Fitting an antibody to a thioredoxin-like ferredoxin

One glutamate, on an acidic helix, draws salt bridges from both chains of our starting antibody Fv. It belongs to the target, the thioredoxin-like [2Fe-2S] ferredoxin of Eubacterium. All structures and binding verdicts here are computed predictions, with no experiment behind them.

Target: MDHLQIEVCVCSACILKGAMDIIDSIESLGEVQDITGLQCSIEIKPVSCLGLPGHGKNSPIVRIGDNIIECATMETVMAHIMALA

Starting design: VH: DVQLQESGPSLVKPSQTLSLTCSVTGDSITSSKWSWIRKFPGNRLEYMGFVRNETNPYYNPSLKSRISITRDTSKNQYYLDLNSVTTEDTATYYCANGRLKYWGQGTLVTVSA VL: DIVLTQSPATLSVTPGNSVSLSCRASQSIDVQLHWYQQKSHESPRLLIKYAPLSISGIPSRFSGSGSGTDFTLSINSVETEDFGMYFCQQSEERPYTFGGGTKLEIK

Predicted complex (target, then binder):
């Protein structure tokens, strides 16, 4: 079974700019059996740092596979999830 | 809201199989991982394992081949079977969801001759 | 297995004072550290997830910090309802493990 790991930075700048909302939304999504149309499991992994310059200005920062999403929103994160699933 | 409830015997004799049921309401058991955790006298907690779908369940290596966690989707229940119990298996057993946010109330199982 | 060492084993506090509880991991677990409260005859209650992240419905006096191997649960202005056991738990690698607990009791 395909497995998609979603890393979300939880540094203070990323939390301030909405990382928590992204994490909570993805956790709710990953707990629903009928994520309609998805052929892979989704796992959220909060991380202490993604090692990128620009925390603050580019926060929140999310990584999905090899893709880095800056100024992430749930909409942009979902778009990337759907493209890879 | 998700609710979990353990049921089963409170007393099991050594060498027998401890069998517990977790009944889940407010969610389908097919949508997540479902865990068993136990708390020994003295406040030590042990994660025992989980079941999810027809893929392999996960079992703590400390329990090796003694443990089996299975599910019945038609009853929205999942189960713990722990074989060849000894007095050291005396504990309060909890069922919980995969992220350990929702827990049952726990059931004390005593292993005694 | 990753060992989580909690200290102190028992912490006596007068209500109104603030306290910090320590959890140390035998190897780095990044932020994969969660905190639970368990009062007598109750099930564990998730307080904090992924080191600093809050849980809806948990009083804001509970906060978490740390990464790597050294983690802290802070309780600002302890209330009488806060007395009980506190456990940390790691999800970095299987088997998931718990700390031995800290008992928070009235001084």
């Amino acid at each position: 079974m395909d497995h998609l790991q979603i890393e979300v930075c939880v540094c203070s700048a990323c939390i301030l700019k909405g990382a928590m909302d992204i994490i909570d939304s993805i956790e709710s999504l990953g707990e629903v059996q009928d994520i309609t149309g998805l052929q892979c499991s989704i796992e959220i992994k909060p991380v202490s740092c993604l090692g990128l310059p620009g925390h603050g200005k580019n926060s929140p920062i999310v990584r999905i596979g090899d893709n880095i999403i800056e100024c992430a929103t749930m909409e942009t994160v979902m778009a990337h999830i759907m493209a890879l699933a | 809201d998700v609710q979990l409830q353990e049921s089963g015997p409170s007393l099991v004799k050594p060498s027998q199989t401890l069998s517990l049921t977790c009944s889940v309401t407010g969610d389908s058991i097919t949508s997540s991982k479902w865990s068993w955790i136990r708390k020994f006298p003295g406040n030590r907690l042990e994660y025992m394992g989980f079941v999810r779908n027809e893929t392999n369940p996960y079992y703590n290596p400390s329990l090796k081949s003694r443990i089996s966690i299975t599910r019945d989707t038609s009853k929205n229940q999942y189960y713990l079977d722990l074989n060849s119990v000894t007095t050291e298996d005396t504990a309060t057993y909890y069922c919980a969801n995969g992220r350990l946010k929702y827990w049952g109330q726990g059931t004390l199982v005593t292993v005694s001759a | 297995d990753i060992v989580l060492t909690q200290s102190p084993a028992t912490l006596s506090v007068t209500p109104g004072n603030s306290v910090s509880l320590s959890c140390r991991a035998s190897q780095s677990i990044d932020v994969q550290l969660h905190w639970y409260q368990q009062k007598s005859h109750e099930s564990p209650r998730l307080l904090i997830k992924y080191a600093p992240l809050s849980i809806s419905g948990i009083p804001s006096r509970f906060s978490g910090s740390g990464s790597g191997t050294d983690f802290t649960l802070s309780i600002n202005s302890v209330e009488t309802e806060d007395f009980g056991m506190y456990f940390c738990q790691q999800s970095e690698e299987r088997p998931y493990t718990f700390g031995g607990g800290t008992k928070l009791e009235i001084k």

Numbering runs sequentially along each chain. Binder residues are marked heavy or light, and unmarked residues are the target's.

That glutamate is E27. Heavy R99 pairs with it and E31, while light K49 pairs with it and D24. Heavy S31 hydrogen-bonds to the E31 backbone. Light L53 covers a hydrophobic patch of V10, I15 and M20, and other light-chain residues line the stretch from K45 to S48. Each variant is compared with the best design so far, called the reference.

Q: Does binding get worse or better with heavy S28M and light D30S/Y50E/S54E?

A: Far worse, the prediction says. In the reference, light D30 in CDR-L1 hydrogen-bonds to S48, and light Y50 in CDR-L2 lies against P46. The variant has no reliable pose. Losing the aromatic ring and adding acids near an acidic helix could both hurt, but the changes cannot be separated.

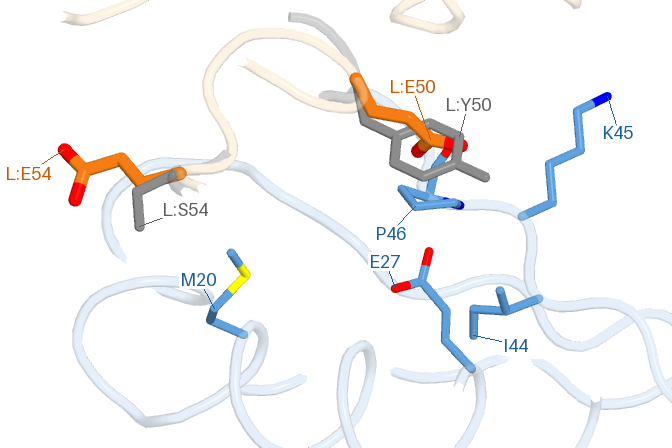
Light Y50E/S54E laid onto the reference pose near M20, E27 and P46, with old side chains gray, new ones orange and target residues blue. The close-ups each come from a single predicted structure, whose polar contacts are dashed; some don't hold up in repeat predictions, and the text doesn't count them.

Q: What is the net effect of heavy T30S/S31N with light Q32N/Y96W?

A: A large loss in predicted binding, with no dependable placement. Heavy T30 and light Y96 have no steady contacts to lose, whereas heavy S31 and light Q32 bond to the backbones of E31 and P46, respectively. Perhaps the shorter light N32 cannot reach, or the larger tryptophan crowds its neighbours.

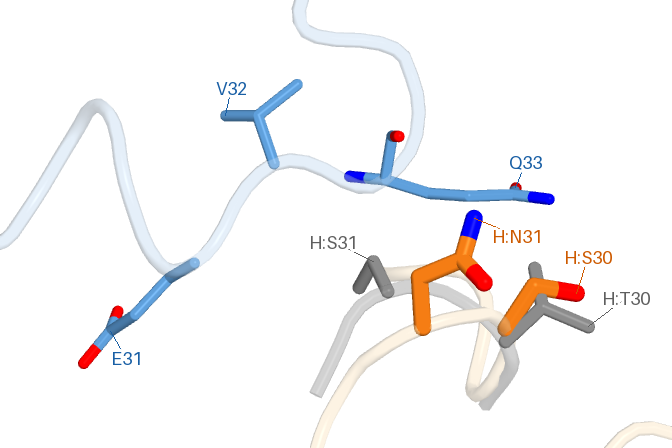
Heavy T30S/S31N overlaid on the reference pose beside E31, V32 and Q33.

Q: How would heavy S28G with light L53Y change engagement with the target?

A: It greatly weakens modelled engagement, leaving the pose uncertain. Heavy S28 has no regular partner, while light L53 in CDR-L2 sits on the hydrophobic patch. Tyrosine may be too bulky there, though glycine could also loosen CDR-H1.

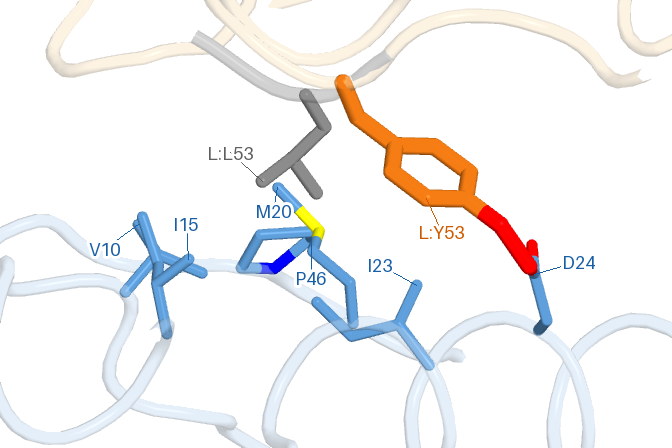
Light L53Y beside V10, I15 and M20.

Q: Is it true that heavy S31Q/R99H with light P52W/L53W leaves binding unaffected?

A: No, predicted binding drops sharply, and no convincing complex forms. Histidine is shorter than arginine and mostly neutral, so it is unlikely to keep the salt bridges from heavy R99 in CDR-H3 to E27 and E31. Adjacent tryptophans may also overfill the space near V10.

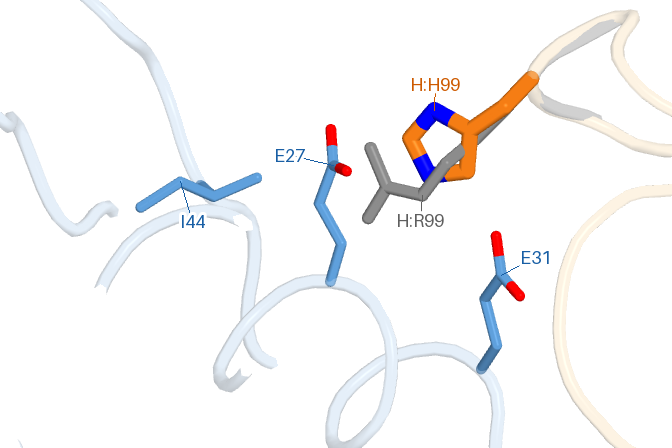
Heavy R99H placed on the reference pose near E27, E31 and I44.

Q: Does heavy S31F with light S54D weaken the interaction?

A: Yes, the predicted interaction weakens. Heavy F31 in CDR-H1 rests against Q33 and Q39 but gives up serine's hydrogen bond to the E31 backbone, and heavy R99 loses its salt bridge to E31. Light position 54 only grazes M20 either way. The new packing seems a poor trade for those polar contacts.

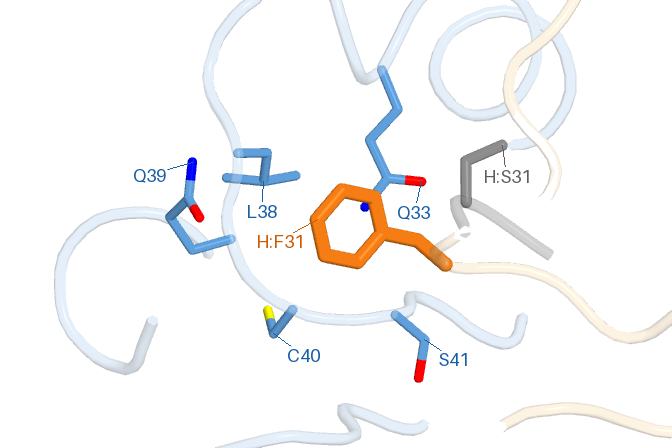
Heavy S31F near Q33 and Q39, with the old binder laid onto the new pose.

Q: Does heavy D27Q with light P52Y lose or gain affinity relative to the reference?

A: It gains predicted affinity and becomes the reference. Heavy D27 in CDR-H1 has no steady contact, but glutamine leans on E31, plausibly because it carries no repelling charge. In CDR-L2, light P52 only brushes V10 and I15, whereas tyrosine packs against V10 and hydrogen-bonds to its backbone. Elsewhere, heavy K33 gains a salt bridge to E43, while light V31 lets go of V10 and light L53 of I15. Either change, or both, may be responsible.

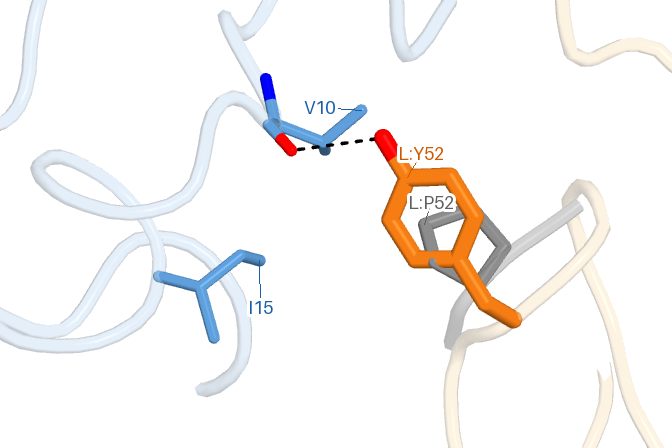
Light P52Y beside V10 and I15.

Q: Can you tell me whether binding gets worse or better with heavy S31N/T55R?

A: Most likely neither, by prediction, so the reference stays. Heavy S31 now bonds to the G30 backbone and touches Q33, and asparagine exchanges these contacts for a hydrogen bond to D34. Heavy position 55 in CDR-H2 finds no steady partner, and the salt bridge from light E92 to K45 is lost.

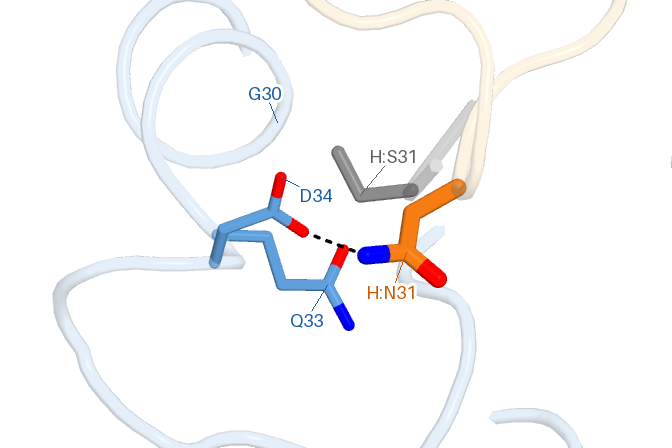
Heavy S31N with G30, Q33 and D34.

Q: What is the net effect of altering the reference with heavy Q27Y and light Y50Q/L53M/S54D?

A: A large computed loss, with no trustworthy pose. The changes replace heavy Q27 against E31, light Y50 against P46, and light L53 against V10 and M20. Methionine stays hydrophobic, but glutamine offers proline no aromatic face, and disturbing so much packing together may be too costly.

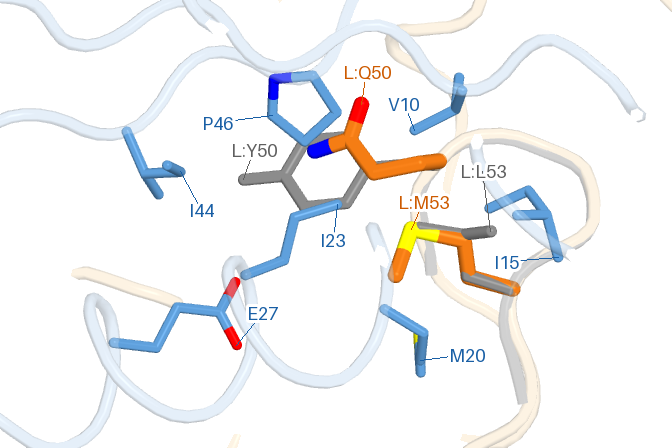
Light Y50Q/L53M overlaid on the reference pose near V10, M20 and P46.

Q: How would heavy S31N/N56D change engagement?

A: It leaves predicted engagement about the same, and neither change is kept. Heavy N31 still touches Q33 and bonds to D34 in place of the G30 backbone, apparently an even exchange. Heavy position 56 in CDR-H2 makes no lasting contact as either residue.

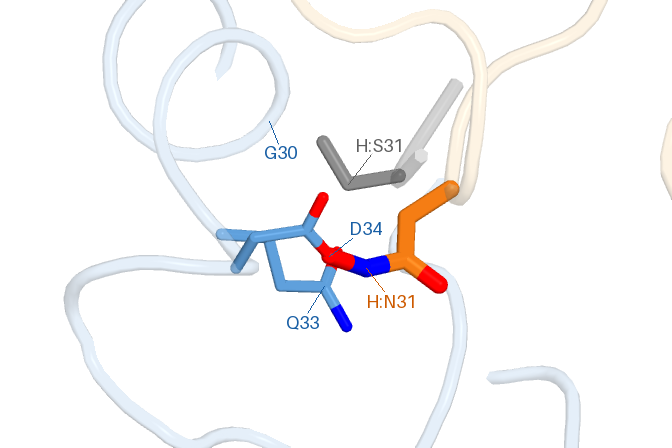
Heavy S31N alongside G30, Q33 and D34.

Q: Would light K49S/S54K leave binding unaffected?

A: No, binding is predicted to fall steeply, and the pose is unresolved. Light K49 is a framework residue, yet it pairs with D24 and E27 and lies against M20. Serine has neither the charge nor the reach, and a lysine at light position 54, on the fringe of M20, does not appear to substitute.

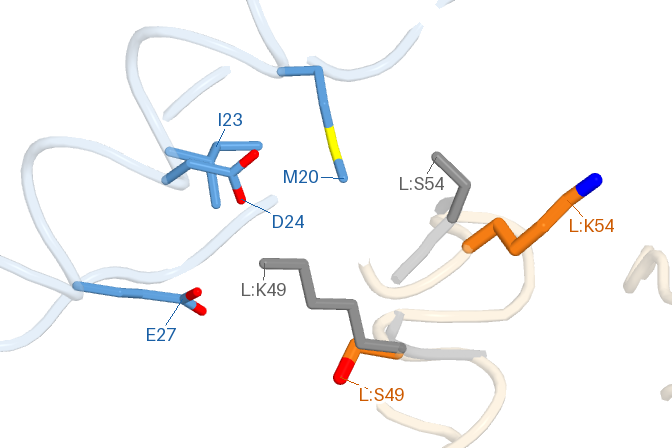
Light K49S/S54K set on the reference pose near M20, D24 and E27.

Q: Does heavy R52Y/R99Y with light L53K/S54G weaken the interaction?

A: Yes, severely in the model, which settles on no clear arrangement. Heavy R52 in CDR-H2 only skims H3, S41 and E43 on the target. The likelier costs are removing the charge of heavy R99 from the acidic helix and putting a charge where light L53 meets V10 and M20.

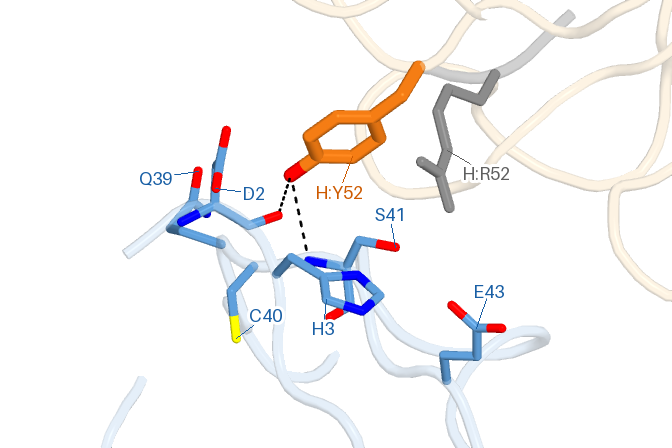
Heavy R52Y near target residues H3, Q39, S41 and E43.

Q: Could you tell me whether heavy Q27K/E54K with light V31M/Y50L loses or gains affinity?

A: It loses a great deal of predicted affinity and cannot be placed reliably. Lysines might seem suited to an acidic target, but heavy Q27 already meets E31 and heavy E54 has no steady partner. Light V31 fits against V47 and S48, and light Y50 against P46, so their shapes may matter as much as their hydrophobicity.

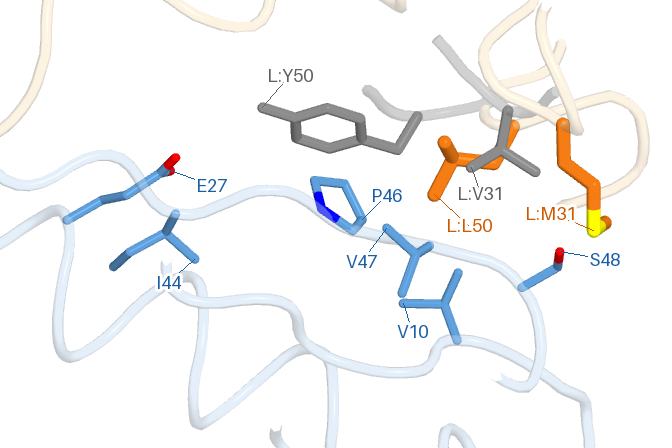
Light V31M/Y50L beside P46, V47 and S48.

Q: Is binding worse or better with heavy T30R/S31M/Y102W and light E92R?

A: Much worse, as computed, with no credible pose. Light E92 in CDR-L3 pairs with K45, so arginine would bring like charges together. Methionine also removes the hydroxyl of heavy S31, the residue that bonds to G30. Heavy T30 and heavy Y102 have only glancing contacts to lose, with D34 and E31.

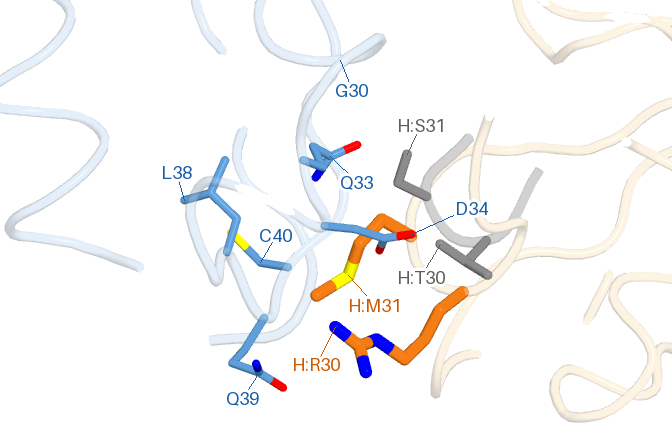
Heavy T30R/S31M near G30, Q33 and D34.

Q: What is the net effect of heavy T30S/S31N?

A: Essentially none is predicted, and the reference stands. Heavy S30 gives up threonine's faint touch on D34, while heavy N31 again bonds to D34 at the expense of contacts with G30 and Q33. This tolerance hints that the light-chain changes caused the earlier loss involving this pair, though the reference differs.

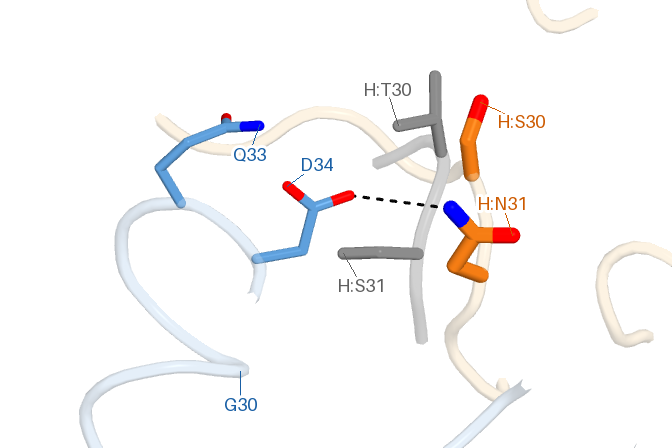
Heavy T30S/S31N with G30, Q33 and D34.

Q: How would heavy R99D with light L53I alter engagement?

A: It weakens expected engagement drastically, and no firm pose emerges. Aspartate puts a negative charge where heavy R99 pairs with E27 and E31, making repulsion the natural suspect. Isoleucine is a milder change, but its different branching could also fit V10 and M20 poorly.

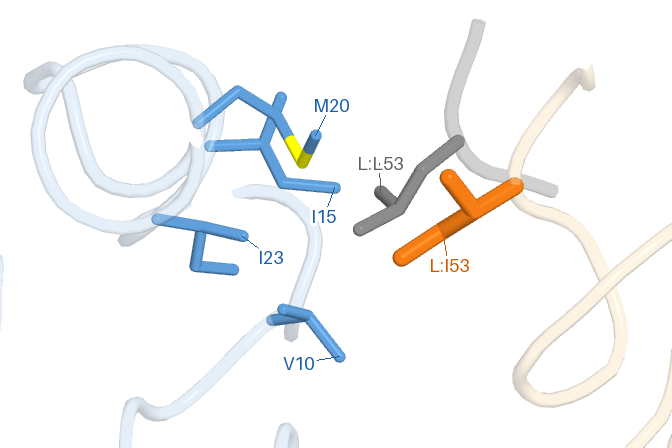
Light L53I near V10, I15, M20 and I23.

Q: Is it true that heavy K33N/R99N/Y102F with light L53K makes no difference?

A: No, predicted binding drops a long way, with the pose undetermined. Neutral asparagines cannot keep the salt bridges from heavy K33 to E43 or from heavy R99 to E27 and E31. Lysine again brings charge to the hydrophobic patch. Any of these could explain the loss.

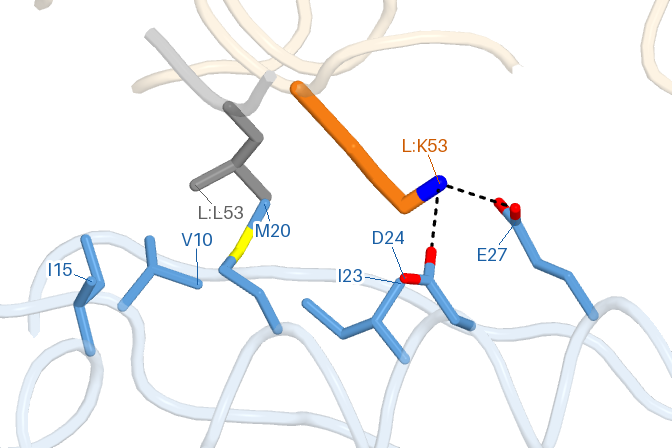
Light L53K beside V10, M20 and D24.

Q: Does heavy T30S/S31N/S32G/T55R weaken the interaction?

A: No, the modelled interaction tightens, and this variant becomes the reference. In place of serine's contacts with G30 and Q33, heavy N31 bonds to the backbones of E31 and D34 and to the D34 side chain, while nestling against E31, Q33 and D34. Its amide can both donate and accept hydrogen bonds, which suits this polar stretch.

None of the other new residues contacts the target steadily. Heavy S32G is the only change absent from the earlier neutral variants, so glycine's flexibility may let the asparagine settle closer, although it is never tested alone.

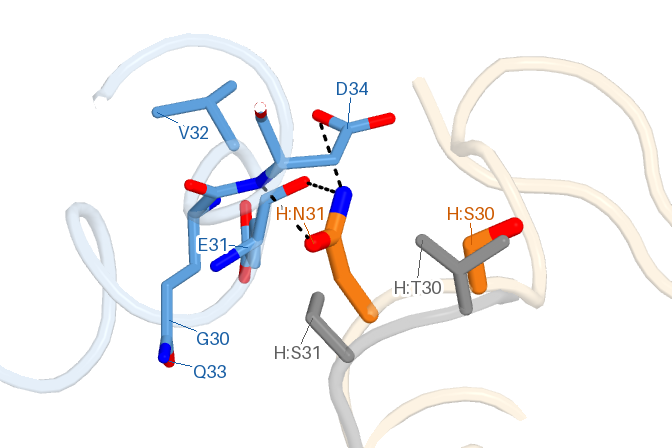
Heavy T30S/S31N along G30, E31, V32, Q33 and D34.

Q: Does heavy N56D/P57I lose or gain affinity relative to the reference?

A: It gains predicted affinity, and both changes are kept. Heavy D56 just reaches S41, where asparagine has no steady contact, and heavy position 57 has no regular partner before or after. Nearby, however, heavy R52 now packs against S41. Replacing proline may let CDR-H2 shift, but the changed residues' own contacts do not explain the gain.

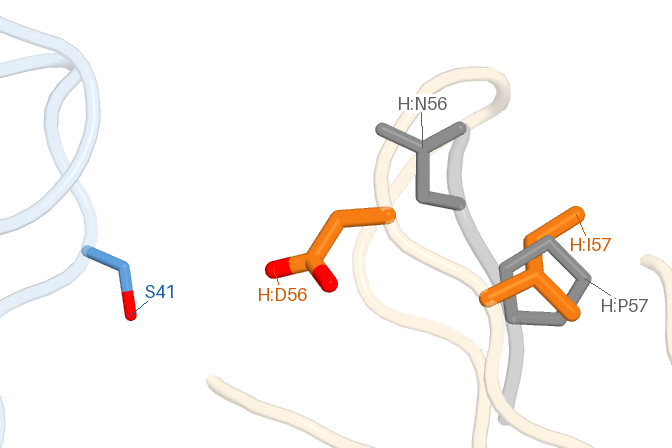
Heavy N56D/P57I near S41.

This last variant is the best overall, with far better predicted binding than the start. It carries heavy D27Q/T30S/S31N/S32G/T55R/N56D/P57I and light P52Y, and its interface is modelled with confidence.

Final design: VH: DVQLQESGPSLVKPSQTLSLTCSVTGQSISNGKWSWIRKFPGNRLEYMGFVRNERDIYYNPSLKSRISITRDTSKNQYYLDLNSVTTEDTATYYCANGRLKYWGQGTLVTVSA VL: DIVLTQSPATLSVTPGNSVSLSCRASQSIDVQLHWYQQKSHESPRLLIKYAYLSISGIPSRFSGSGSGTDFTLSINSVETEDFGMYFCQQSEERPYTFGGGTKLEIK

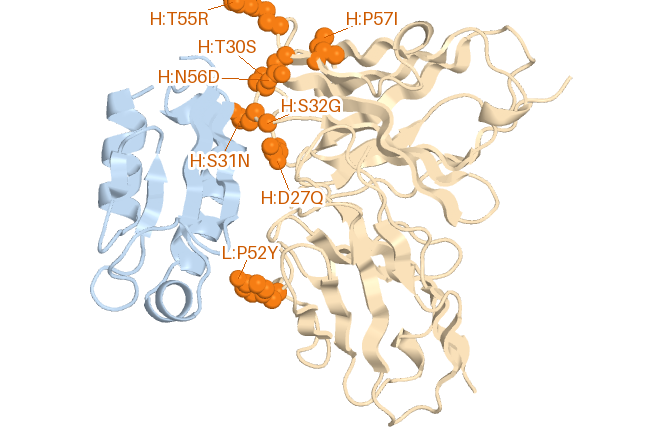
The whole final complex, with the target pale blue, the binder pale orange and side chains that differ from the start as orange spheres.

So what does this target want? The predictions favor complementary charges: heavy R99 and light K49 against D24, E27 and E31, heavy K33 against E43, and light E92 against K45. Along the helix they favor neutral amides, with heavy Q27 on E31 and heavy N31 spanning E31 to D34, the latter in a loop that includes heavy G32. Heavy R52 extends the interface to S41 and the Q39 backbone.

On the light chain, they favor tyrosine at position 50 against P46, tyrosine at 52 against V10, and leucine at 53 against V10 and M20. Compact light V31 rests on V47 and S48, flanked by light D30 and light Q32, which hydrogen-bond to S48 and the P46 backbone.

The predictions argue against removing or reversing the paired charges, placing large hydrophobic residues at heavy position 31, and replacing light Y50 or light L53. Those warnings all come from variants with several changes, so they are firmer as a pattern than as a verdict on any single residue.